# Reshaping a nanobody against a peptidylprolyl isomerase

The target is a peptidylprolyl isomerase with this sequence: MWYIEILDAVPADECVTAEAGDFVSVHYRGQILDGMPFDNSYDRGQPIAFKLGSGQVIEGWDQGILGMCIGEKRKLTIPHELGYGEQGIGPIPPKATLIFYTELVDIGGKTKEKKIVRDEL

The starting binder is a nanobody of 123 residues: QVQLVESGGGLVQAGGSLRLSCAASGATRRALVVTWFRQAPGKEREFVAAVFNVFESTTYLPSVKGRFTISRDNAKNTVYLQMSSLKPEDTAVYYCGGIYRDKGDKSATYIYWGQGTQVTVSS

Folding the sequences together gives this model.
Amino acid sequence: MWYIEILDAVPADECVTAEAGDFVSVHYRGQILDGMPFDNSYDRGQPIAFKLGSGQVIEGWDQGILGMCIGEKRKLTIPHELGYGEQGIGPIPPKATLIFYTELVDIGGKTKEKKIVRDEL
Amino acid sequence: QVQLVESGGGLVQAGGSLRLSCAASGATRRALVVTWFRQAPGKEREFVAAVFNVFESTTYLPSVKGRFTISRDNAKNTVYLQMSSLKPEDTAVYYCGGIYRDKGDKSATYIYWGQGTQVTVSS
């Protein structure tokens, strides 16, 4: 079952949006549904970076991170068709459904430019 | 078509070291995950180690943790298994395998396996 749940939204007028082709930096926590945790970028203190929509990550990430605002948090429930597939390999069981908690930290070239707040006048 | 070719196997004395290589060719993308398995005669194939793209996280069979290290060289499109403190029970054919995303707009994944490289640890 494919689900995207927005856990920590960003107001639309403050949204710097991730688009296909962007270099995104993402913090995450991931696990197999009803199974073991994968990994946790927060424990390493470093988000991961990749080119969105390029196939560098599983399809569920390319789709699930698309359209996120910087600072937004999402829970992605990823069926195996958008994950590691029907057979799995090694620690990934066959037909694994994945749960990822993601936070979009930054977008290269779109990183928080300081905006002049108009109501200061 | 992705092809995986293992190399670096051989005969080594107990306590010795070897570095295995898993070189990929024909891929338009890096693997989502690369694994090493081993199979000794008369035994089932056993998971040894995995490294995940882009996460860079690694996972090991408990009996090899601390002795084996999986790593990758993205410029050479090659994954390594550094084996140290080798024991006779590490004797096996070692295989690499990887999961790859289909290129284009399909979401399919495919698994590719190498032919294996023999590791023999003498006592």

The site on the target combines a hydrophobic patch (Tyr28, Phe38, Ile48, Phe50, Trp61 and Phe100) with two loops. One runs from Ser54 to Ile58 and leads into the acidic Glu59 and Asp62. The other follows Tyr84 and carries Ile89, Gly90, Pro91 and Ile92.

The nanobody meets this surface with its three binding loops, CDR1, CDR2 and CDR3, and part of its framework. Residues are numbered sequentially along each chain, not by an antibody scheme. Every swap is in the binder, and each variant is compared with the baseline, the best design so far. All structures and binding effects here are computed rather than measured.

## 1. Arg29Phe/Phe52Leu/Ser107Gly

Does Arg29Phe/Phe52Leu/Ser107Gly make the binder less sticky toward the target? Yes, it is predicted to be far less sticky.

In the baseline, Arg29 in CDR1 hydrogen-bonds to the backbone of target Ser54, and Ser107 in CDR3 touches target Glu59. Phe52 in CDR2 nestles among the target's Phe38, Tyr84, Pro91 and Ile92. Leucine may fill that space less well than a flat ring, but the variant has no reliable modelled position to check this against.

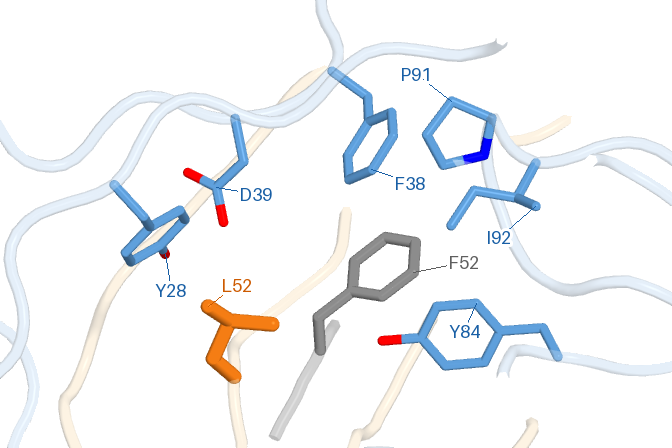
Phe52Leu near target Phe38, Tyr84, Pro91 and Ile92, with the old side chain gray, the new one orange and the target's residues blue. The close-ups each come from a single predicted structure, whose polar contacts are dashed; the description keeps to bonds found in a majority of the models.

## 2. Leu32Met/Thr109Asn

Does Leu32Met/Thr109Asn reduce affinity? Yes, computed affinity falls sharply.

Leu32 in CDR1 lies against target Val57, Ile58 and Tyr84, and methionine lets go of Val57. In CDR3, Asn109 turns a glancing contact into a hydrogen bond to the backbone of target Gly83, while Ser107 loses target Glu59. Branched leucine may fit better here, in a way the new bond cannot make up for.

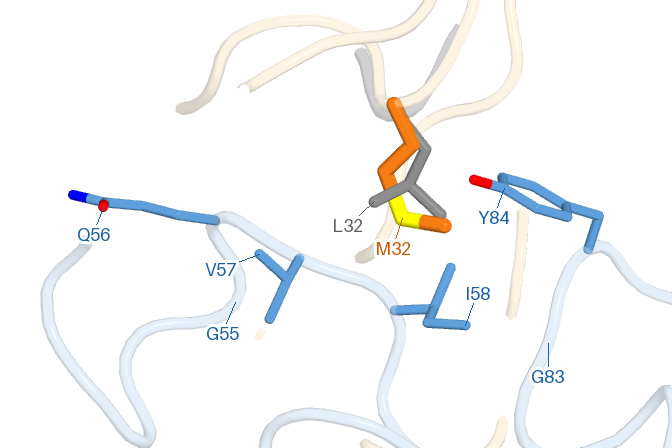
Leu32Met beside target Val57, Ile58 and Tyr84.

## 3. Phe55Gly/Ser107Leu

What is the expected effect of Phe55Gly/Ser107Leu? It is expected to diminish binding greatly.

Phe55 in CDR2 reaches into the target's hydrophobic patch, meeting Tyr28, Ile48, Trp61 and Phe100. Glycine has no side chain and makes no lasting contact. Leu107 touches target Leu82 in place of Glu59. Emptying the aromatic pocket is the likelier cause, although the swaps are not tested apart.

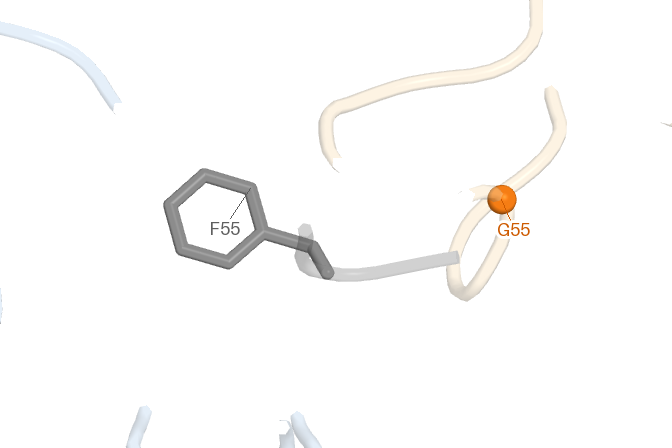
Phe55Gly, with the old binder laid onto the new pose.

## 4. Arg29Phe/Phe52Leu/Thr109Leu

Is it true that Arg29Phe/Phe52Leu/Thr109Leu would impair recognition of the target? True, modelled recognition is badly impaired.

The swaps at binder positions 29 and 52 return, now with a change to Thr109, which only grazes target Gly83, Tyr84 and Gly85. Again no dependable complex emerges. That casts suspicion on the shared pair without showing which member matters more.

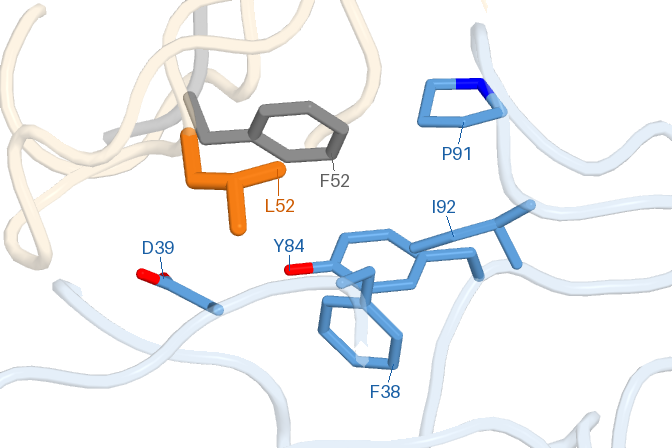
Phe52Leu among target Phe38, Asp39, Tyr84, Pro91 and Ile92.

## 5. Arg29Phe/Phe55Ala/Ile111Thr

How does Arg29Phe/Phe55Ala/Ile111Thr change binding? It severely erodes predicted binding.

Alanine removes the ring that sits against target Tyr28 and Trp61, and threonine shortens the CDR3 side chain resting on target Gln87. The arginine beside target Ser54 goes too. The binder cannot be placed with confidence, so a role for the missing ring is an inference, though one that agrees with variant 3.

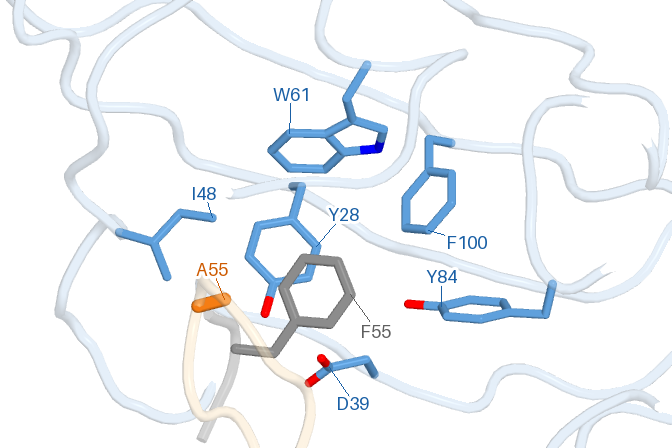
Phe55Ala with target Tyr28, Ile48, Trp61 and Phe100.

## 6. Leu32Asp/Phe52Leu/Ile99Tyr

Does Leu32Asp/Phe52Leu/Ile99Tyr show enhanced affinity over the baseline? No, predicted affinity is greatly diminished.

All three original side chains touch target Tyr84, and Ile99 in CDR3 also meets target Ile89. Aspartate brings a charge into this greasy cluster, while tyrosine adds bulk. Either could disrupt it, as could losing the binder's Phe52 ring, but there is no trustworthy structure to settle the matter.

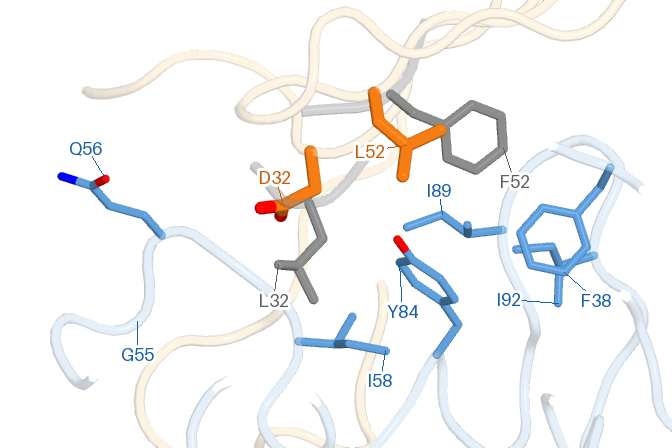
Phe52Leu and Leu32Asp near target Phe38, Ile58, Tyr84 and Ile92.

## 7. Thr35Arg/Val54Ile/Gly98Ile

With Thr35Arg/Val54Ile/Gly98Ile, does the binder become less sticky? Yes, much less sticky in the prediction.

Thr35 in CDR1 rests on target Ile89, which Gly98 in CDR3 just brushes. Val54 in CDR2 fits against target Ile48, Phe50 and Val57. Every swap adds volume, so crowding is plausible, especially around Ile89, though the variant's placement is too uncertain to show it.

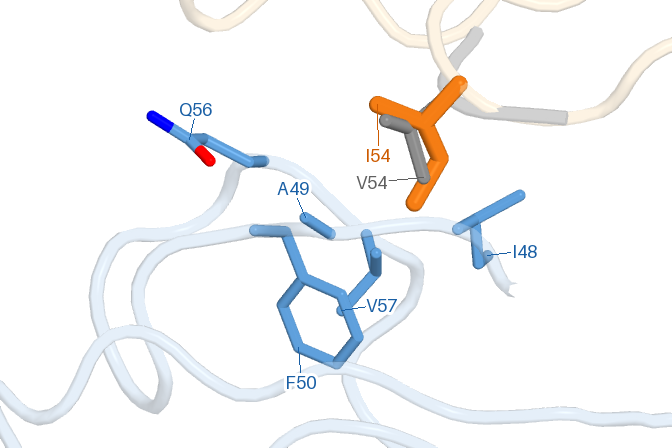
Val54Ile beside target Ile48, Phe50, Gln56 and Val57.

## 8. Leu32Arg/Ile99Asn/Thr109Ile

Does Leu32Arg/Ile99Asn/Thr109Ile lower affinity for the target? Yes, modelled affinity drops steeply.

The binder's Leu32 and Ile99 both offer nonpolar surfaces to target Tyr84, while Thr109 sits at the fringe. No convincing bound arrangement is found for the variant. Arginine and asparagine are costly to bury without polar partners, which may explain the loss.

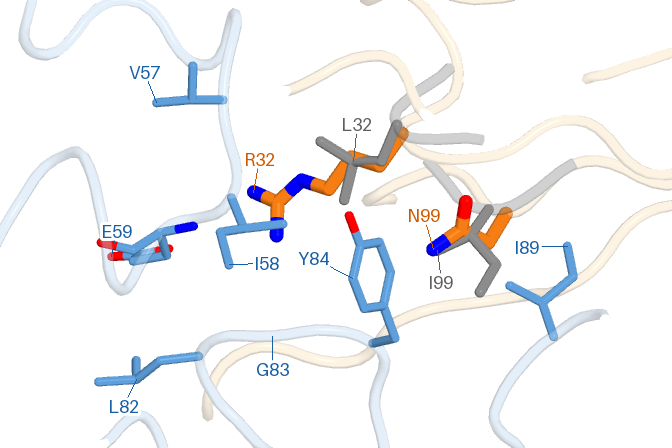
Leu32Arg and Ile99Asn with target Val57, Ile58, Tyr84 and Ile89.

## 9. Phe55Ser/Ser57Ala/Arg101Leu

What should Phe55Ser/Ser57Ala/Arg101Leu do to binding? It is expected to weaken it a great deal.

In the baseline, Ser57 in CDR2 hydrogen-bonds to target Asp39. Arg101 in CDR3 forms salt bridges with target Glu59 and Asp62 and hydrogen-bonds to the backbone of target Val57. The swaps remove the hydroxyl, the positive charge and the pocket-filling ring together. The resulting complex is uncertain, and the blame cannot be divided.

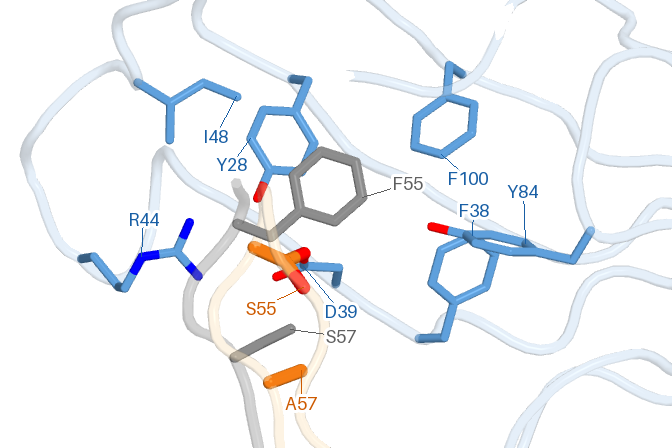
Phe55Ser and Ser57Ala near target Tyr28, Asp39, Ile48 and Phe100.

## 10. Leu32Pro/Ala50Leu

Would Leu32Pro/Ala50Leu impair recognition? It would, and the computed loss is large.

Pro32 keeps target Val57 and Ile58 but loses Tyr84. In CDR2, Leu50 adds target Ile92 to alanine's contact with Pro91. Elsewhere, the binder's Phe52 leaves target Pro91, Arg29 loses its hydrogen bond, and Arg101 leaves target Gly55. These scattered losses suggest that the swaps shift the loops beyond their immediate surroundings.

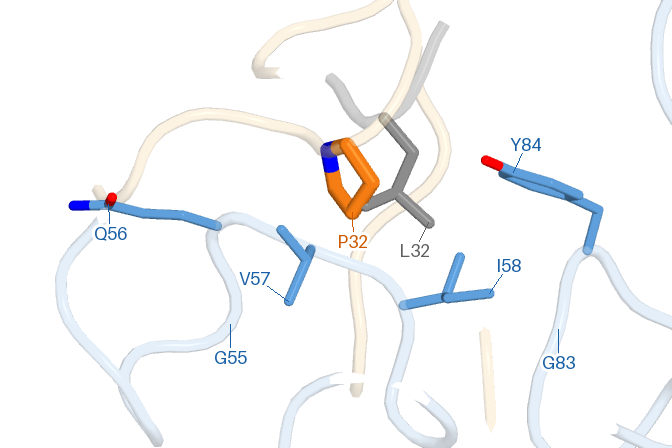
Leu32Pro beside target Val57, Ile58 and Tyr84.

## 11. Ala50Ser/Ile99Leu/Ser107Thr

What does Ala50Ser/Ile99Leu/Ser107Thr do to binding? It boosts predicted binding, and all three swaps enter the baseline.

Ser50 still touches target Pro91, and Leu99 keeps target Tyr84 and Ile89. Thr107 meets target Glu81 instead of Glu59, which the binder's Lys106 picks up. Target Ile89 gains the binder's Ile111 but loses its Trp113, and binder Phe37 leaves target Gly90. These modest swaps may refine the fit while keeping position 99 hydrophobic, but none can be credited alone.

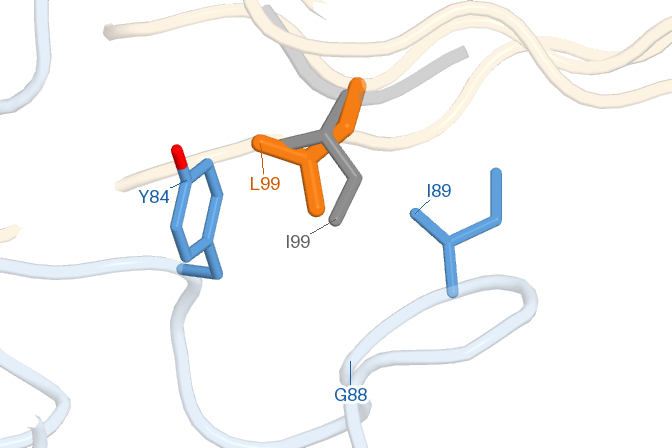
Ile99Leu with target Tyr84, Gly88 and Ile89.

## 12. Val54Ala/Leu99Arg/Tyr110Lys

Does Val54Ala/Leu99Arg/Tyr110Lys improve on the new baseline's affinity? No, computed affinity is far lower.

Alanine trims a side chain that touches target Ile48, Phe50, Gln56 and Val57. Arginine puts a charge where leucine meets target Tyr84 and Ile89. Tyr110 in CDR3 has no stable contact to lose, so the first two swaps look more suspect, though the variant yields no credible pose.

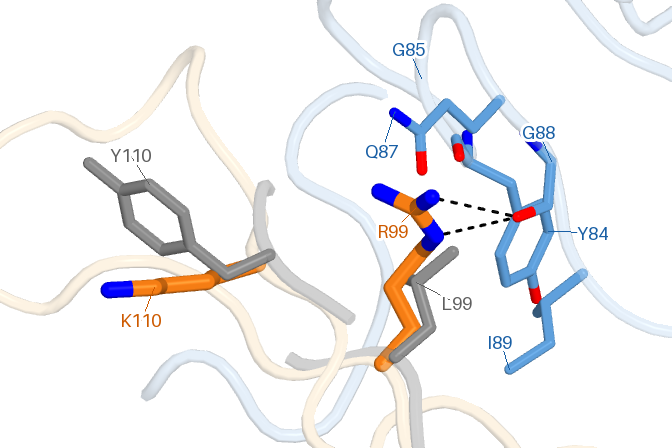
Leu99Arg and Tyr110Lys near target Tyr84, Gln87 and Ile89.

## 13. Phe55Ala/Leu99Arg

Is the binder less sticky with Phe55Ala/Leu99Arg? Yes, it is modelled as far less sticky.

This variant removes the ring facing target Tyr28, Ile48 and Trp61 and again brings a charge toward target Tyr84 and Ile89. Its position on the target is unresolved. Both swaps have appeared in other large losses, and together they probably disturb separate hydrophobic anchors.

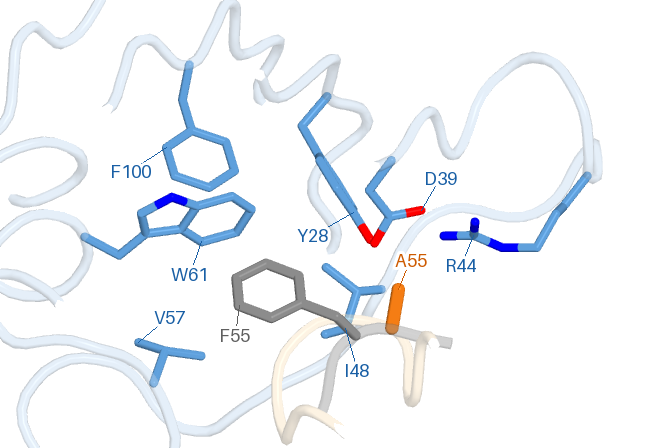
Phe55Ala among target Tyr28, Ile48, Val57, Trp61 and Phe100.

## 14. Arg29Lys/Ser50Gly/Phe55Pro

Does Arg29Lys/Ser50Gly/Phe55Pro reduce affinity? Yes, predicted affinity decreases.

Lys29 only skims target Gly55, where arginine rested, and Gly50 gives up target Pro91. Pro55 loses target Ile48 but touches Tyr28, Phe38, Trp61 and Phe100. Other contacts shift both ways: binder Phe52 gains target Met36, for example, while binder Val54 loses target Phe50 and Gln56. Proline's nonpolar ring may partly stand in for phenylalanine, which would fit a milder loss than in variants with glycine, alanine or serine here.

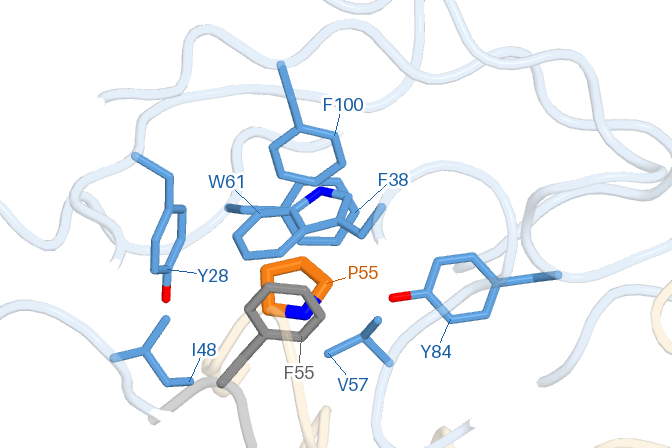
Phe55Pro with target Tyr28, Phe38, Trp61 and Phe100.

## 15. Val54Ala/Tyr110Lys

What effect is expected from Val54Ala/Tyr110Lys? It is expected to diminish binding.

Ala54 no longer reaches target Phe50 and only brushes Ile48, Gln56 and Val57. Lys110, like the tyrosine before it, makes no lasting contact, so the smaller side chain at 54 is the likelier cause. Binder Arg101 also loses target Ile58. Variant 12 differs only by adding Leu99Arg and falls further, which points to a separate cost for that arginine.

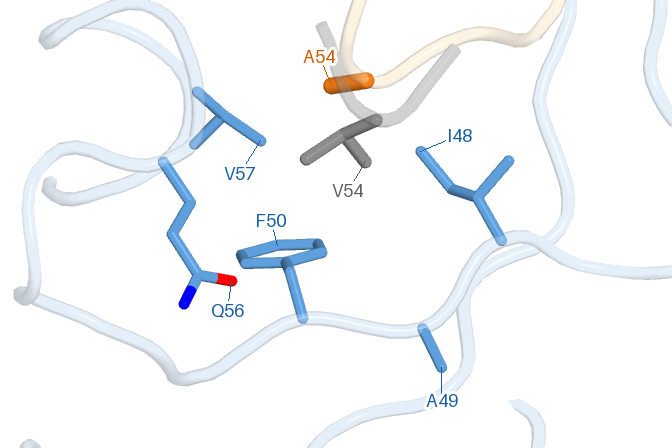
Val54Ala beside target Ile48, Phe50, Gln56 and Val57.

## 16. Leu32Trp/Thr35Ser/Arg101Phe

Is it true that Leu32Trp/Thr35Ser/Arg101Phe would harm recognition? True, recognition is predicted to suffer greatly.

Tryptophan may be too large for leucine's place against target Val57, Ile58 and Tyr84. Phenylalanine cannot reproduce arginine's salt bridges with target Glu59 and Asp62. Serine, beside target Ile89, is the gentlest change, but without a well-defined complex these readings remain tentative.

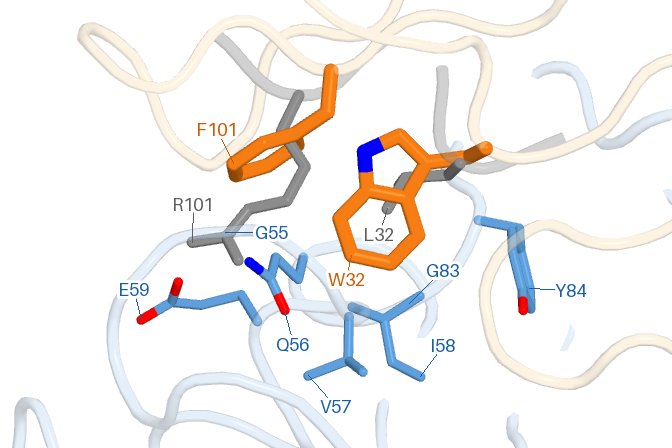
Leu32Trp and Arg101Phe near target Val57, Ile58, Glu59 and Tyr84.

## 17. Thr35Ala/Ser50Asn

How does Thr35Ala/Ser50Asn affect binding? It strengthens modelled binding, and both swaps join the baseline.

Ala35 keeps threonine's contact with target Ile89, while Asn50 only grazes target Pro91, so the local contacts do not explain the gain. Elsewhere, binder Phe37 regains target Gly90, binder Glu56 meets target Ile48, and binder Ser57 hydrogen-bonds to the backbone of target Phe38. Although binder Phe52 loses target Pro91, the pair may let the wider interface settle more favorably.

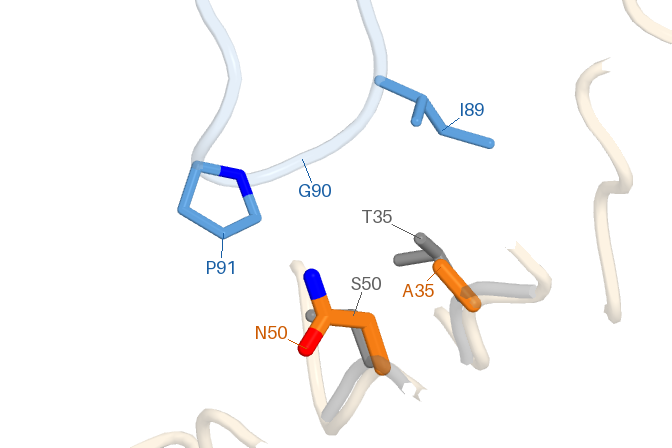
Thr35Ala and Ser50Asn with target Ile89, Gly90 and Pro91.

## 18. Val33Leu/Ala35Phe

Does Val33Leu/Ala35Phe show higher affinity than the baseline? No, predicted affinity is much lower.

Both enlarged CDR1 side chains still touch target Ile89, but Leu33 loses valine's contact with target Tyr84. The binder's Leu32, Phe37 and Glu56 also part from target Tyr84, Gly90 and Ile48, respectively. Extra bulk against Ile89 probably holds the neighboring surfaces apart.

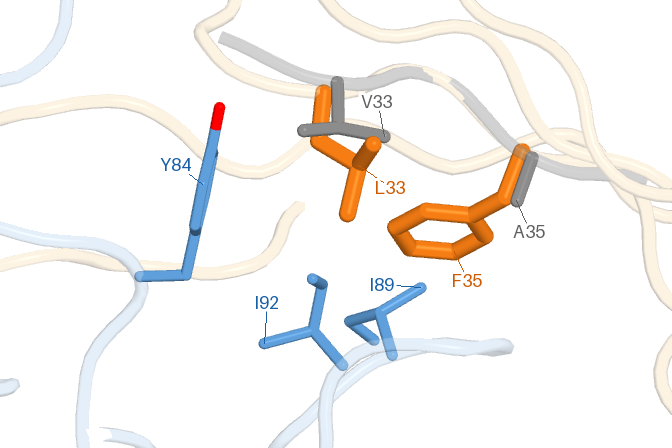
Val33Leu and Ala35Phe beside target Tyr84, Ile89 and Ile92.

## What this target wants from a binder

The best design is variant 17, which carries Thr35Ala/Ala50Asn/Ile99Leu/Ser107Thr relative to the start and is predicted to bind far better than it.

Its sequence is: QVQLVESGGGLVQAGGSLRLSCAASGATRRALVVAWFRQAPGKEREFVANVFNVFESTTYLPSVKGRFTISRDNAKNTVYLQMSSLKPEDTAVYYCGGLYRDKGDKTATYIYWGQGTQVTVSS

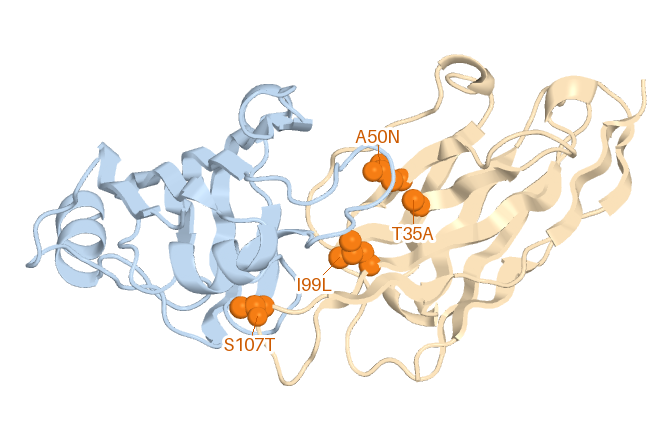
The whole final complex, with the target pale blue, the binder pale orange and the side chains that differ from the start as orange spheres.

The predictions favor closely fitted hydrophobic side chains at the center. In CDR2, that means aromatic Phe55 against target Tyr28, Ile48, Trp61 and Phe100, with Val54 reaching target Phe50. Around target Tyr84, they favor the binder's aromatic Phe52 and branched Leu32, Val33 and Leu99. A small residue at binder position 35 appears to suit target Ile89.

They also favor keeping the polar partners: binder Arg101 for target Glu59 and Asp62, binder Glu56 for a salt bridge with target Arg44, and binder Asn53 and Ser57 for hydrogen bonds to the target's backbone. Serine or asparagine at binder position 50 and threonine at 107 accompany the gains.

The changes to avoid are charges at binder positions 32 and 99, other replacements for Leu32, smaller side chains at 52, 54 and 55, bulk at 33 and 35, and loss of the positive charge at 101. Because every variant combines swaps, these preferences are firmer as an overall pattern than at any single position.